# Nanobody substitutions against a bacterial nucleotidyltransferase domain-containing protein

Target sequence: MMEKPSDVINEFIWEVKSQLGSHIQQIVLFGSYARNDESEGSDIDILLLVDYSDAEIKEIQYSIYDVAFELEMATGKDISPVIINIEQFRYWKDTLPFYRNIKREGVVLHDTKGV

Starting nanobody (VHH), numbered sequentially along the chain: QVQLQESGGGLVQAGGSLTLSCAVSGLTISNYVMGWFRQAPGKEREFVAAIIRSGRSAYYTDSVKGRFTISRDNAKNTVFLQMNSLKPEDTAVYYCAATQGGPRRALTRSDGYIYWGQGTQVTVSS

Predicted starting complex, target first:
Amino acid sequence: MMEKPSDVINEFIWEVKSQLGSHIQQIVLFGSYARNDESEGSDIDILLLVDYSDAEIKEIQYSIYDVAFELEMATGKDISPVIINIEQFRYWKDTLPFYRNIKREGVVLHDTKGV
Amino acid sequence: QVQLQESGGGLVQAGGSLTLSCAVSGLTISNYVMGWFRQAPGKEREFVAAIIRSGRSAYYTDSVKGRFTISRDNAKNTVFLQMNSLKPEDTAVYYCAATQGGPRRALTRSDGYIYWGQGTQVTVSS
């Protein structure tokens, strides 16, 4: 059975937290689902803010893509993860258009500092 | 030195079956997404199937769904493509490929893959 988008998002969050633990600092929904203007076939865009360096992100990103792939095959919901170092995001969030859009429209789904 | 070596191709009648194998040396496939592509004469190489590193999930182009099965045996460092109910339009050179991973849409594109085999011919006669 097709799961609701919120159920799929929660399963993704649970699985990536299980794999990366406290290295996940924040998880942010962005794009059409965050704006509530999604259509059938829209990607579920999820930002993972991590404390890994860029080199470390290159090592772990493939396991995260596999989680998204498995959930898409099981549910039909396309999850598009983006993984960024949290200090890099904080540095550029008022400058780079992509980061500014996330700052403006993003919905925080998980925040280890905010409980 | 990375090598991907396909085998199992050949001539088969429509409705028949073939199993392709891809033996890999120089890398450990458990760390890679594995895929199959095919190229018919005069056409561009097209995506057939991909299987993620764990082997638990696979994606297929629409024209082969329900007929083809990709699988992996990480202990033998080998990837398979079981092809059933073959049609003349399945006639092509079949290529094995490997990548570290990516979004599904990248996994269906030839430029999403790093390592490639030399290909094995599959010919399906009517």
């Amino acid at each position: 059975m097709m799961e609701k988008p919120s159920d799929v998002i929660n399963e993704f969050i649970w699985e990536v937290k299980s794999q990366l633990g406290s290295h996940i600092q924040q998880i942010v929904l962005f794009g059409s689902y965050a704006r509530n203007d999604e259509s059938e076939g829209s990607d579920i865009d999820i930002l993972l803010l991590v404390d890994y360096s860029d080199a470390e992100i290159k090592e772990i990103q493939y396991s995260i893509y596999d989680v998204a792939f498995e959930l898409e095959m099981a549910t039909g919901k396309d999850i598009s993860p983006v993984i960024i170092n949290i200090e890099q995001f904080r540095y550029w969030k008022d400058t780079l258009p992509f980061y500014r859009n996330i700052k403006r429209e993003g919905v925080v789904l998980h925040d280890t500092k905010g409980v | 030195q990375v090598q991907l070596q396909e085998s199992g191709g050949g001539l088969v009648q429509a409705g028949g079956s073939l199993t392709l194998s891809c033996a890999v040396s120089g890398l450990t496939i458990s760390n890679y997404v594995m895929g199959w592509f095919r190229q018919a004469p005069g056409k561009e190489r097209e995506f057939v199937a991909a299987i993620i590193r764990s082997g638990r999930s696979a994606y297929y182009t629409d024209s082969v769904k329900g007929r083809f099965t990709i699988s992996r045996d990480n202990a033998k460092n080998t990837v398979f493509l079981q092809m059933n109910s073959l049609k003349p339009e399945d006639t092509a050179v079949y290529y094995c490929a490997a990548t570290q991973g990516g979004p599904r849409r990248a996994l269906t594109r030839s430029d999403g893959y790093i390592y490639w085999g030399q290909g094995t011919q599959v010919t399906v006669s009517s």

All structures and outcomes here are computed, so each verdict reflects how a predicted complex ranks and none comes from a binding experiment.

## The Tyr62 and Phe69 patches and the interface periphery

The first candidate changes the nanobody's serine 57 to asparagine in CDR2 and glutamine 100 to glycine in CDR3, and it ranks far worse than the starting design. In the starting complex, Ser57 lies against Phe69 and Glu70 on the target's helical face, while Gln100 rests on the target's Tyr62. With both replaced, the nanobody cannot be placed on the target with confidence. Asparagine may be too large for the space that serine occupies, and glycine leaves no side chain to cover Tyr62, but the two effects cannot be separated. The starting sequence remains the working design.

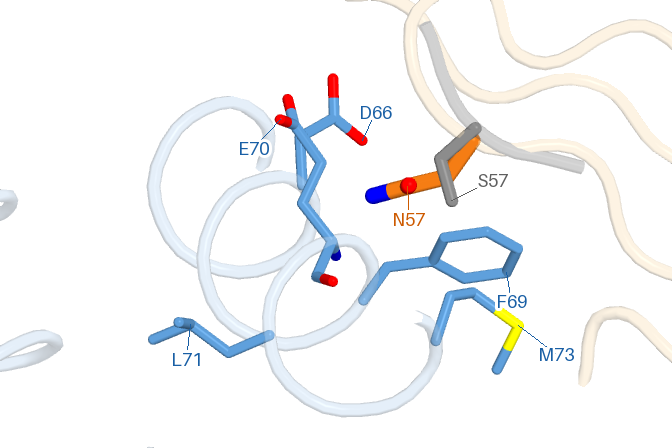
Serine 57 to asparagine, overlaid on the earlier design's pose near target Asp66, Phe69, Glu70, Leu71 and Met73, with the old side chain in gray, the new one in orange and target residues in blue. The close-ups each come from a single predicted structure, whose polar contacts are dashed; the discussion ignores those that don't recur across predictions.

Changing serine 110 to glutamate in CDR3 leaves the ranking essentially unchanged. Neither side chain makes a lasting contact with the target, which probably explains why an added negative charge matters so little here. The substitution is not carried forward.

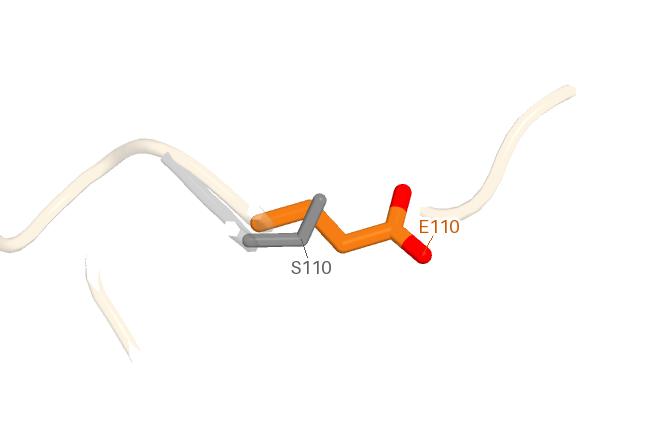
Serine 110 to glutamate, with no target residue near enough to be shown.

## CDR3 and the target's acidic residues

A candidate that converts both arginine 104 and arginine 105 to leucine is predicted to bind far worse. In the working design, these neighboring CDR3 residues face a cluster of target carboxylates. Arg104 lies against Phe69 and Glu72 and forms salt bridges with Glu72 and Asp78, while Arg105 pairs with Asp43 and Asp78, both in target loops. The double leucine variant has no reliable pose. Leucine offers nonpolar surface but no charge, so the likely cost is the loss of these ion pairs, although the share due to each position is unknown. Both arginines stay.

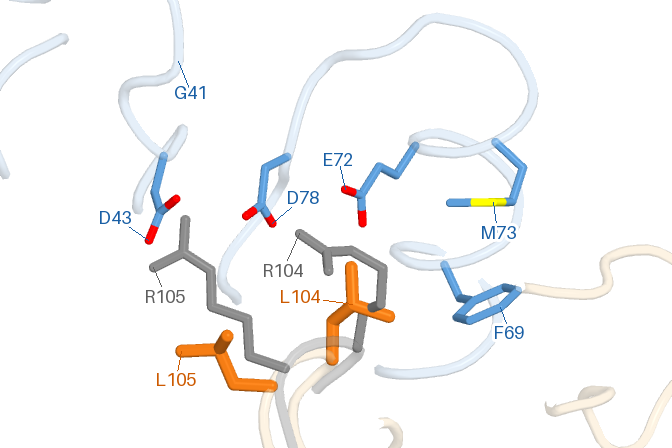
Arginine 104 to leucine and arginine 105 to leucine, overlaid on the earlier design's pose with target Gly41, Asp43, Phe69, Glu72, Met73 and Asp78.

With glutamine 100 changed to arginine, the nanobody ranks better. Gln100 only rests against the target's Tyr62, whereas Arg100 keeps that contact and adds a salt bridge to the target's Glu59. Arginine seems suited to both tasks, since its long side chain can lie along an aromatic ring while its charged tip reaches a carboxylate. This candidate becomes the working design.

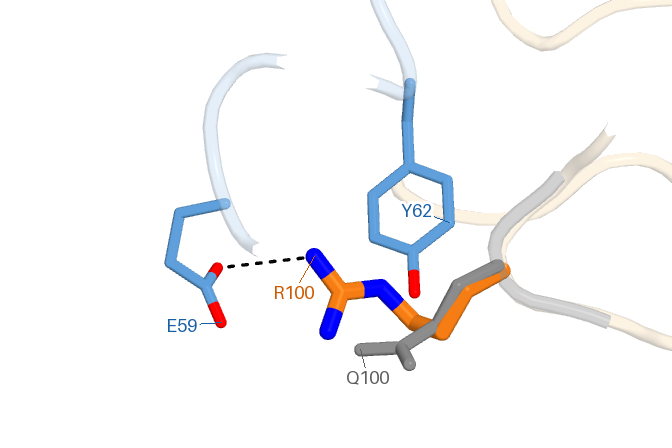
Glutamine 100 to arginine, beside target Glu59 and Tyr62.

## The helical face around Tyr62, Tyr65 and Asp66

Substituting arginine 53 to tyrosine in CDR2, together with glycine 102 to alanine in CDR3, gives a candidate that ranks far worse than the working design. Arg53 normally lies against the target's Tyr62 and forms a salt bridge with Asp66, and Gly102 just grazes Tyr62 and Tyr65. No dependable binding arrangement emerges for the variant. Tyrosine cannot supply the positive charge that Asp66 pairs with, and even the methyl group of alanine could crowd the target or restrict the loop. Either substitution could be responsible, and neither is kept.

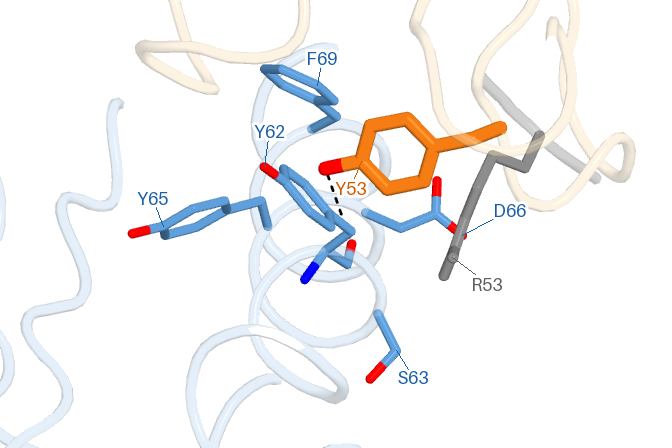
Arginine 53 to tyrosine, with target Tyr62, Ser63, Tyr65, Asp66 and Phe69.

Predicted binding is also far worse when isoleucine 52 to glycine is combined with arginine 53 to histidine. In the working design, Ile52 supplies a branched nonpolar side chain against the target's Asp66 and Phe69, next to the Arg53 salt bridge. The variant's position on the target is uncertain. Glycine removes the packing surface, and histidine is shorter than arginine and mostly uncharged at neutral pH, so the pair plausibly weakens two adjacent CDR2 contacts at once. The working design is unchanged.

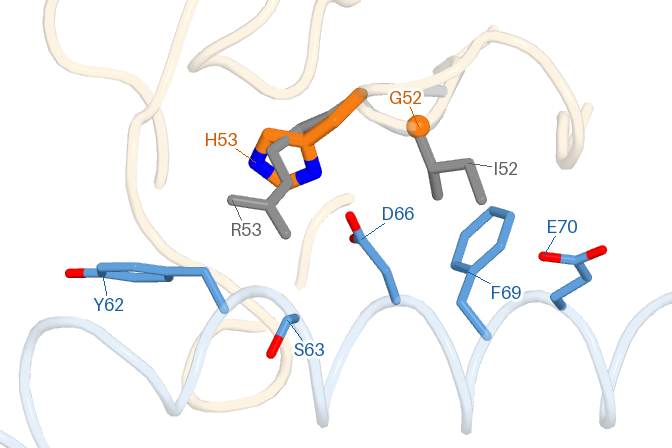
Isoleucine 52 to glycine and arginine 53 to histidine, overlaid on the earlier design's pose with target Tyr62, Ser63, Asp66, Phe69 and Glu70.

On its own, glycine 102 to aspartate ranks far worse. Gly102 has only glancing contact with the target's Tyr62 and Tyr65, yet replacing it is enough to leave the complex without a reliable pose. So little contact does not explain so large an effect. The loop may need glycine's small size or backbone freedom, which would also fit the earlier candidate containing alanine, and aspartate additionally brings negative charge toward an acidic surface. Glycine is retained.

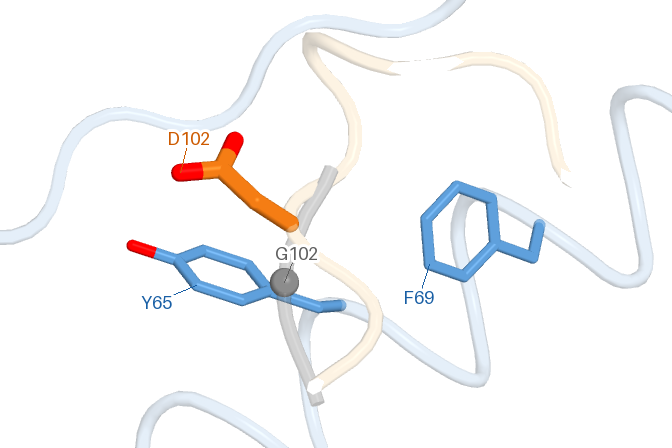
Glycine 102 to aspartate, near target Tyr65 and Phe69.

One position further along CDR3, proline 103 to leucine is predicted to bind better than the working design. Pro103 touches only the target's Tyr65. Leu103 keeps that contact and also reaches Ser80 and Pro81 in a target strand. The longer nonpolar side chain appears to fill space between the helix and the strand that proline's compact ring leaves open. Leu103 joins Arg100 in the working design.

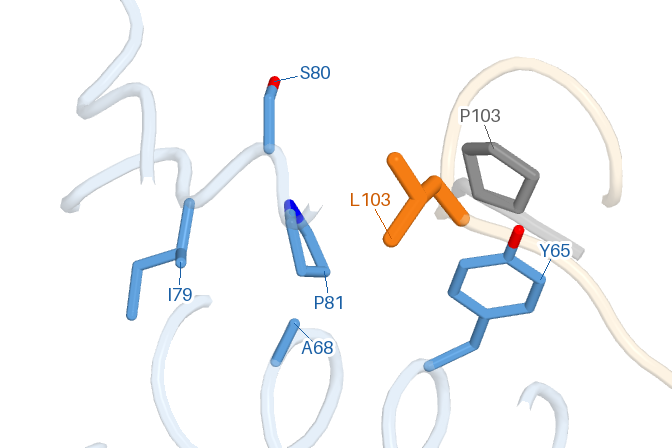
Proline 103 to leucine, among target Tyr65, Ala68, Ile79, Ser80 and Pro81.

## The Glu59 edge and the flanks of CDR3

The next candidate pairs serine 54 to threonine in CDR2 with arginine 100 to glutamine, and it ranks far worse. Ser54 has no persistent target contact, while Arg100 bridges to the target's Glu59 and lies on Tyr62. The variant cannot be positioned with confidence. Losing the salt bridge is a plausible contributor, in line with the earlier gain from arginine. However, the starting design forms an interface with glutamine at this position, so that loss may not be the whole explanation, and threonine may play a part. Both substitutions are discarded.

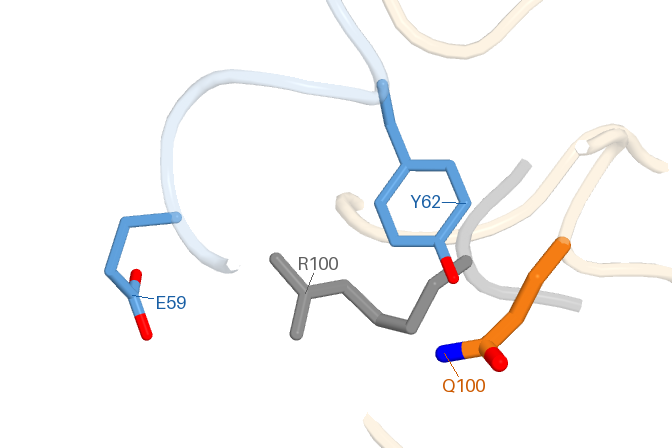
Arginine 100 to glutamine, beside target Glu59 and Tyr62.

Arginine 100 to aspartate, made alone, is likewise predicted to bind far worse. The working design's contacts with Glu59 and Tyr62 give way to a complex with no trustworthy pose. Aspartate is probably too short to cover the tyrosine, and it puts a negative charge where the target presents one of its own. Taken together, the variants at position 100 suggest a preference for a long, positively charged side chain, and Arg100 stays.

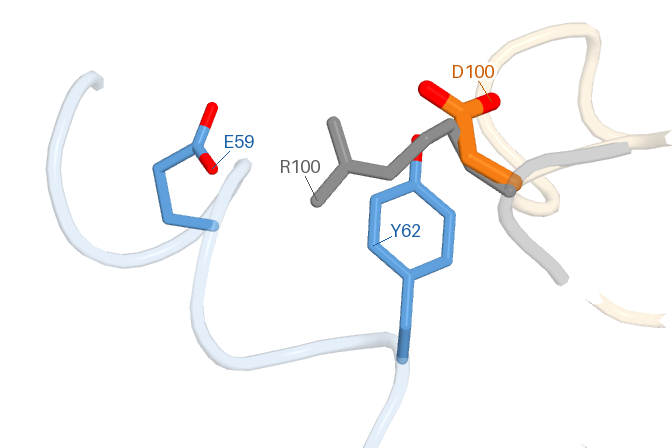
Arginine 100 to aspartate, overlaid on the earlier design's pose with target Glu59 and Tyr62.

A candidate carrying threonine 99 to isoleucine and threonine 108 to isoleucine, both in CDR3, ranks better. Neither position holds a consistent contact with the target before or after the change, so the contacts do not account for the gain. Isoleucine keeps threonine's branched shape while replacing its hydroxyl with a nonpolar group, which might help the loop pack within the nanobody. That remains conjecture, and neither substitution can be credited individually. Both enter the working design.

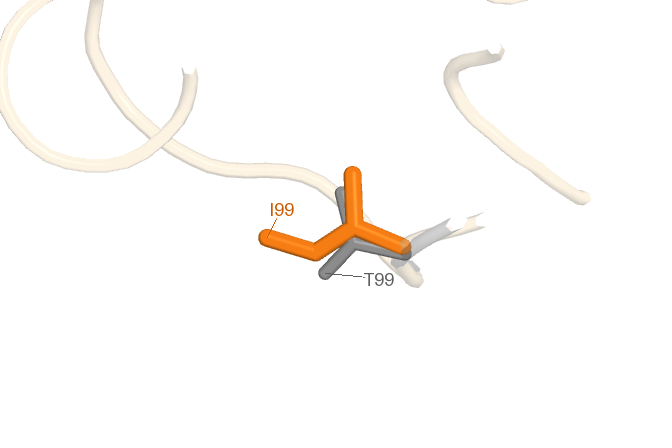
Threonine 99 to isoleucine, with no target residue close enough to appear.

## The surface around Phe69

When isoleucine 52 to valine accompanies arginine 53 to leucine, the candidate ranks far worse than the working design. At this stage Ile52 sits against the target's Asp66, Phe69 and Glu70, and Arg53 retains its Tyr62 contact and Asp66 salt bridge. The variant yields no reliable placement. Valine trims the packing surface by one carbon, and leucine removes the charge. Every candidate that replaces Arg53 fares badly, which points to the importance of its salt bridge, but each also carries a second substitution. Ile52 and Arg53 are kept.

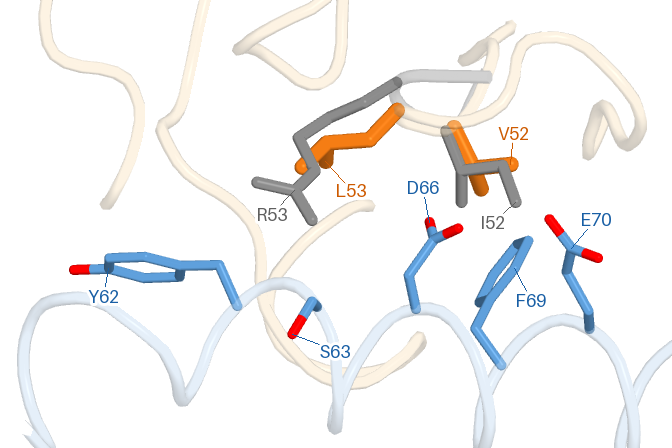
Isoleucine 52 to valine and arginine 53 to leucine, with target Tyr62, Ser63, Asp66, Phe69 and Glu70.

Leucine 107 to phenylalanine, in CDR3, is predicted to bind far worse. Both side chains pack against the target's Phe69, so no lost contact explains the drop. Because Ile52, Ser57, Tyr59 and Arg104 of the nanobody also gather around Phe69, a larger, more rigid ring may fit poorly where leucine is accommodated. The working design keeps Leu107.

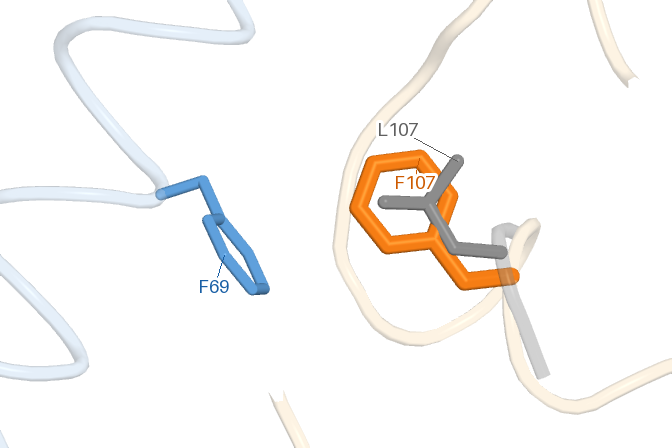
Leucine 107 to phenylalanine, next to target Phe69.

Combining arginine 56 to glycine in CDR2 with arginine 104 to tyrosine in CDR3 produces a candidate that ranks far worse. Arg56 lies against the target's Glu70 and forms a salt bridge with it, while Arg104 pairs with Glu72 and Asp78 beside Phe69. Without them, the binding arrangement becomes uncertain. Tyrosine could in principle still pack against Phe69, but neither new residue can form a salt bridge, so both loops probably lose an electrostatic anchor. Their separate contributions are unresolved, and the pair is dropped.

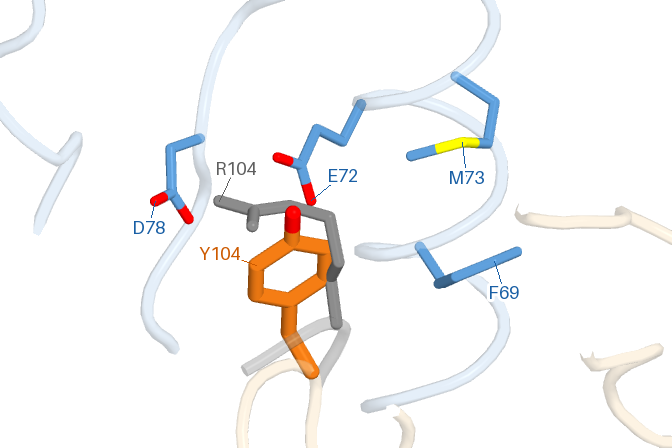
Arginine 104 to tyrosine, overlaid on the earlier design's pose with target Phe69, Glu72, Met73 and Asp78.

The single substitution arginine 104 to glutamine also ranks far worse. Gln104 still lies against the target's Phe69 and Glu72, but the salt bridges to Glu72 and Asp78 disappear, and the neighboring Arg105 loses its own bridge to Asp78. Because the packing partners survive, the result suggests that positive charge is what matters most here, consistent with the leucine and tyrosine variants. Arg104 may also help hold Arg105 in place, and it is retained.

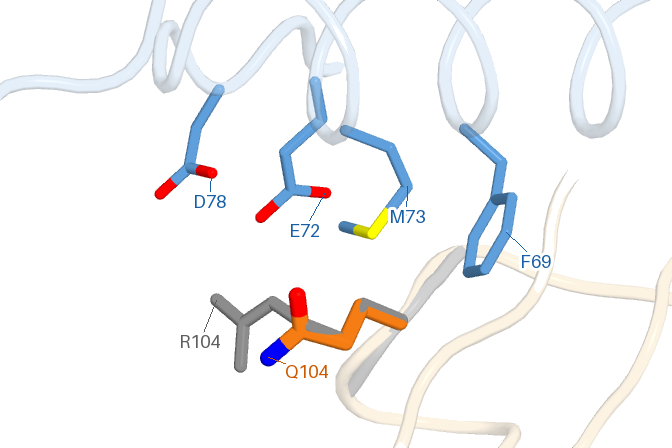
Arginine 104 to glutamine, with target Phe69, Glu72, Met73 and Asp78.

## The complete interface

The best design carries four substitutions, all in CDR3: threonine 99 to isoleucine, glutamine 100 to arginine, proline 103 to leucine and threonine 108 to isoleucine. It ranks far better than the starting nanobody, and its interface is predicted with confidence.

Final sequence: QVQLQESGGGLVQAGGSLTLSCAVSGLTISNYVMGWFRQAPGKEREFVAAIIRSGRSAYYTDSVKGRFTISRDNAKNTVFLQMNSLKPEDTAVYYCAAIRGGLRRALIRSDGYIYWGQGTQVTVSS

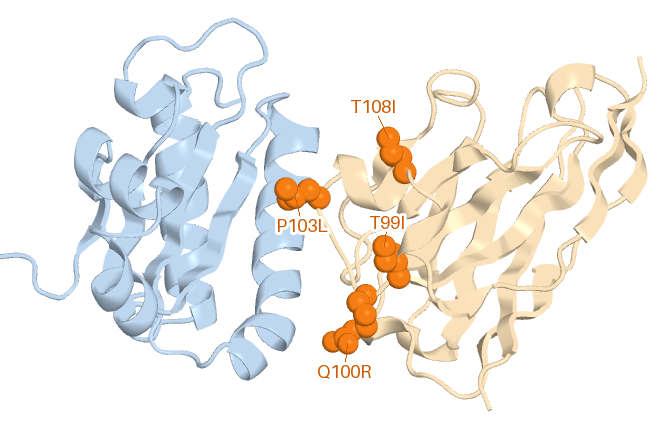
The whole final complex, with the target in pale blue, the nanobody in pale orange and the side chains that differ from the start as orange spheres.

The predictions favor a binder that meets this target's acidic residues with long, positively charged side chains. In the final complex, the nanobody's Arg100 pairs with Glu59, Arg53 with Asp66, Arg56 with Glu70, and Arg104 with Glu72 and Asp78. Arg105 also pairs with Asp78 and donates a hydrogen bond to Ser80, although its initial bridge to Asp43 is absent. The evidence is most direct at positions 100 and 104, where single substitutions isolate the effect.

Among these charges, the predictions favor closely fitted packing on the target's aromatic residues. The nanobody's Ile52, Ser57, Tyr59, Arg104 and Leu107 surround Phe69, with Tyr59 also reaching Met73. Arg53 and Arg100 cover Tyr62, and a leucine at 103 spans Tyr65 and Pro81. Isoleucines at 99 and 108 are favored as a pair, for reasons the contacts do not reveal. The changes to avoid, according to these predictions, are removing the interface arginines, placing aspartate at 100 or in place of Gly102, and enlarging Leu107 to phenylalanine.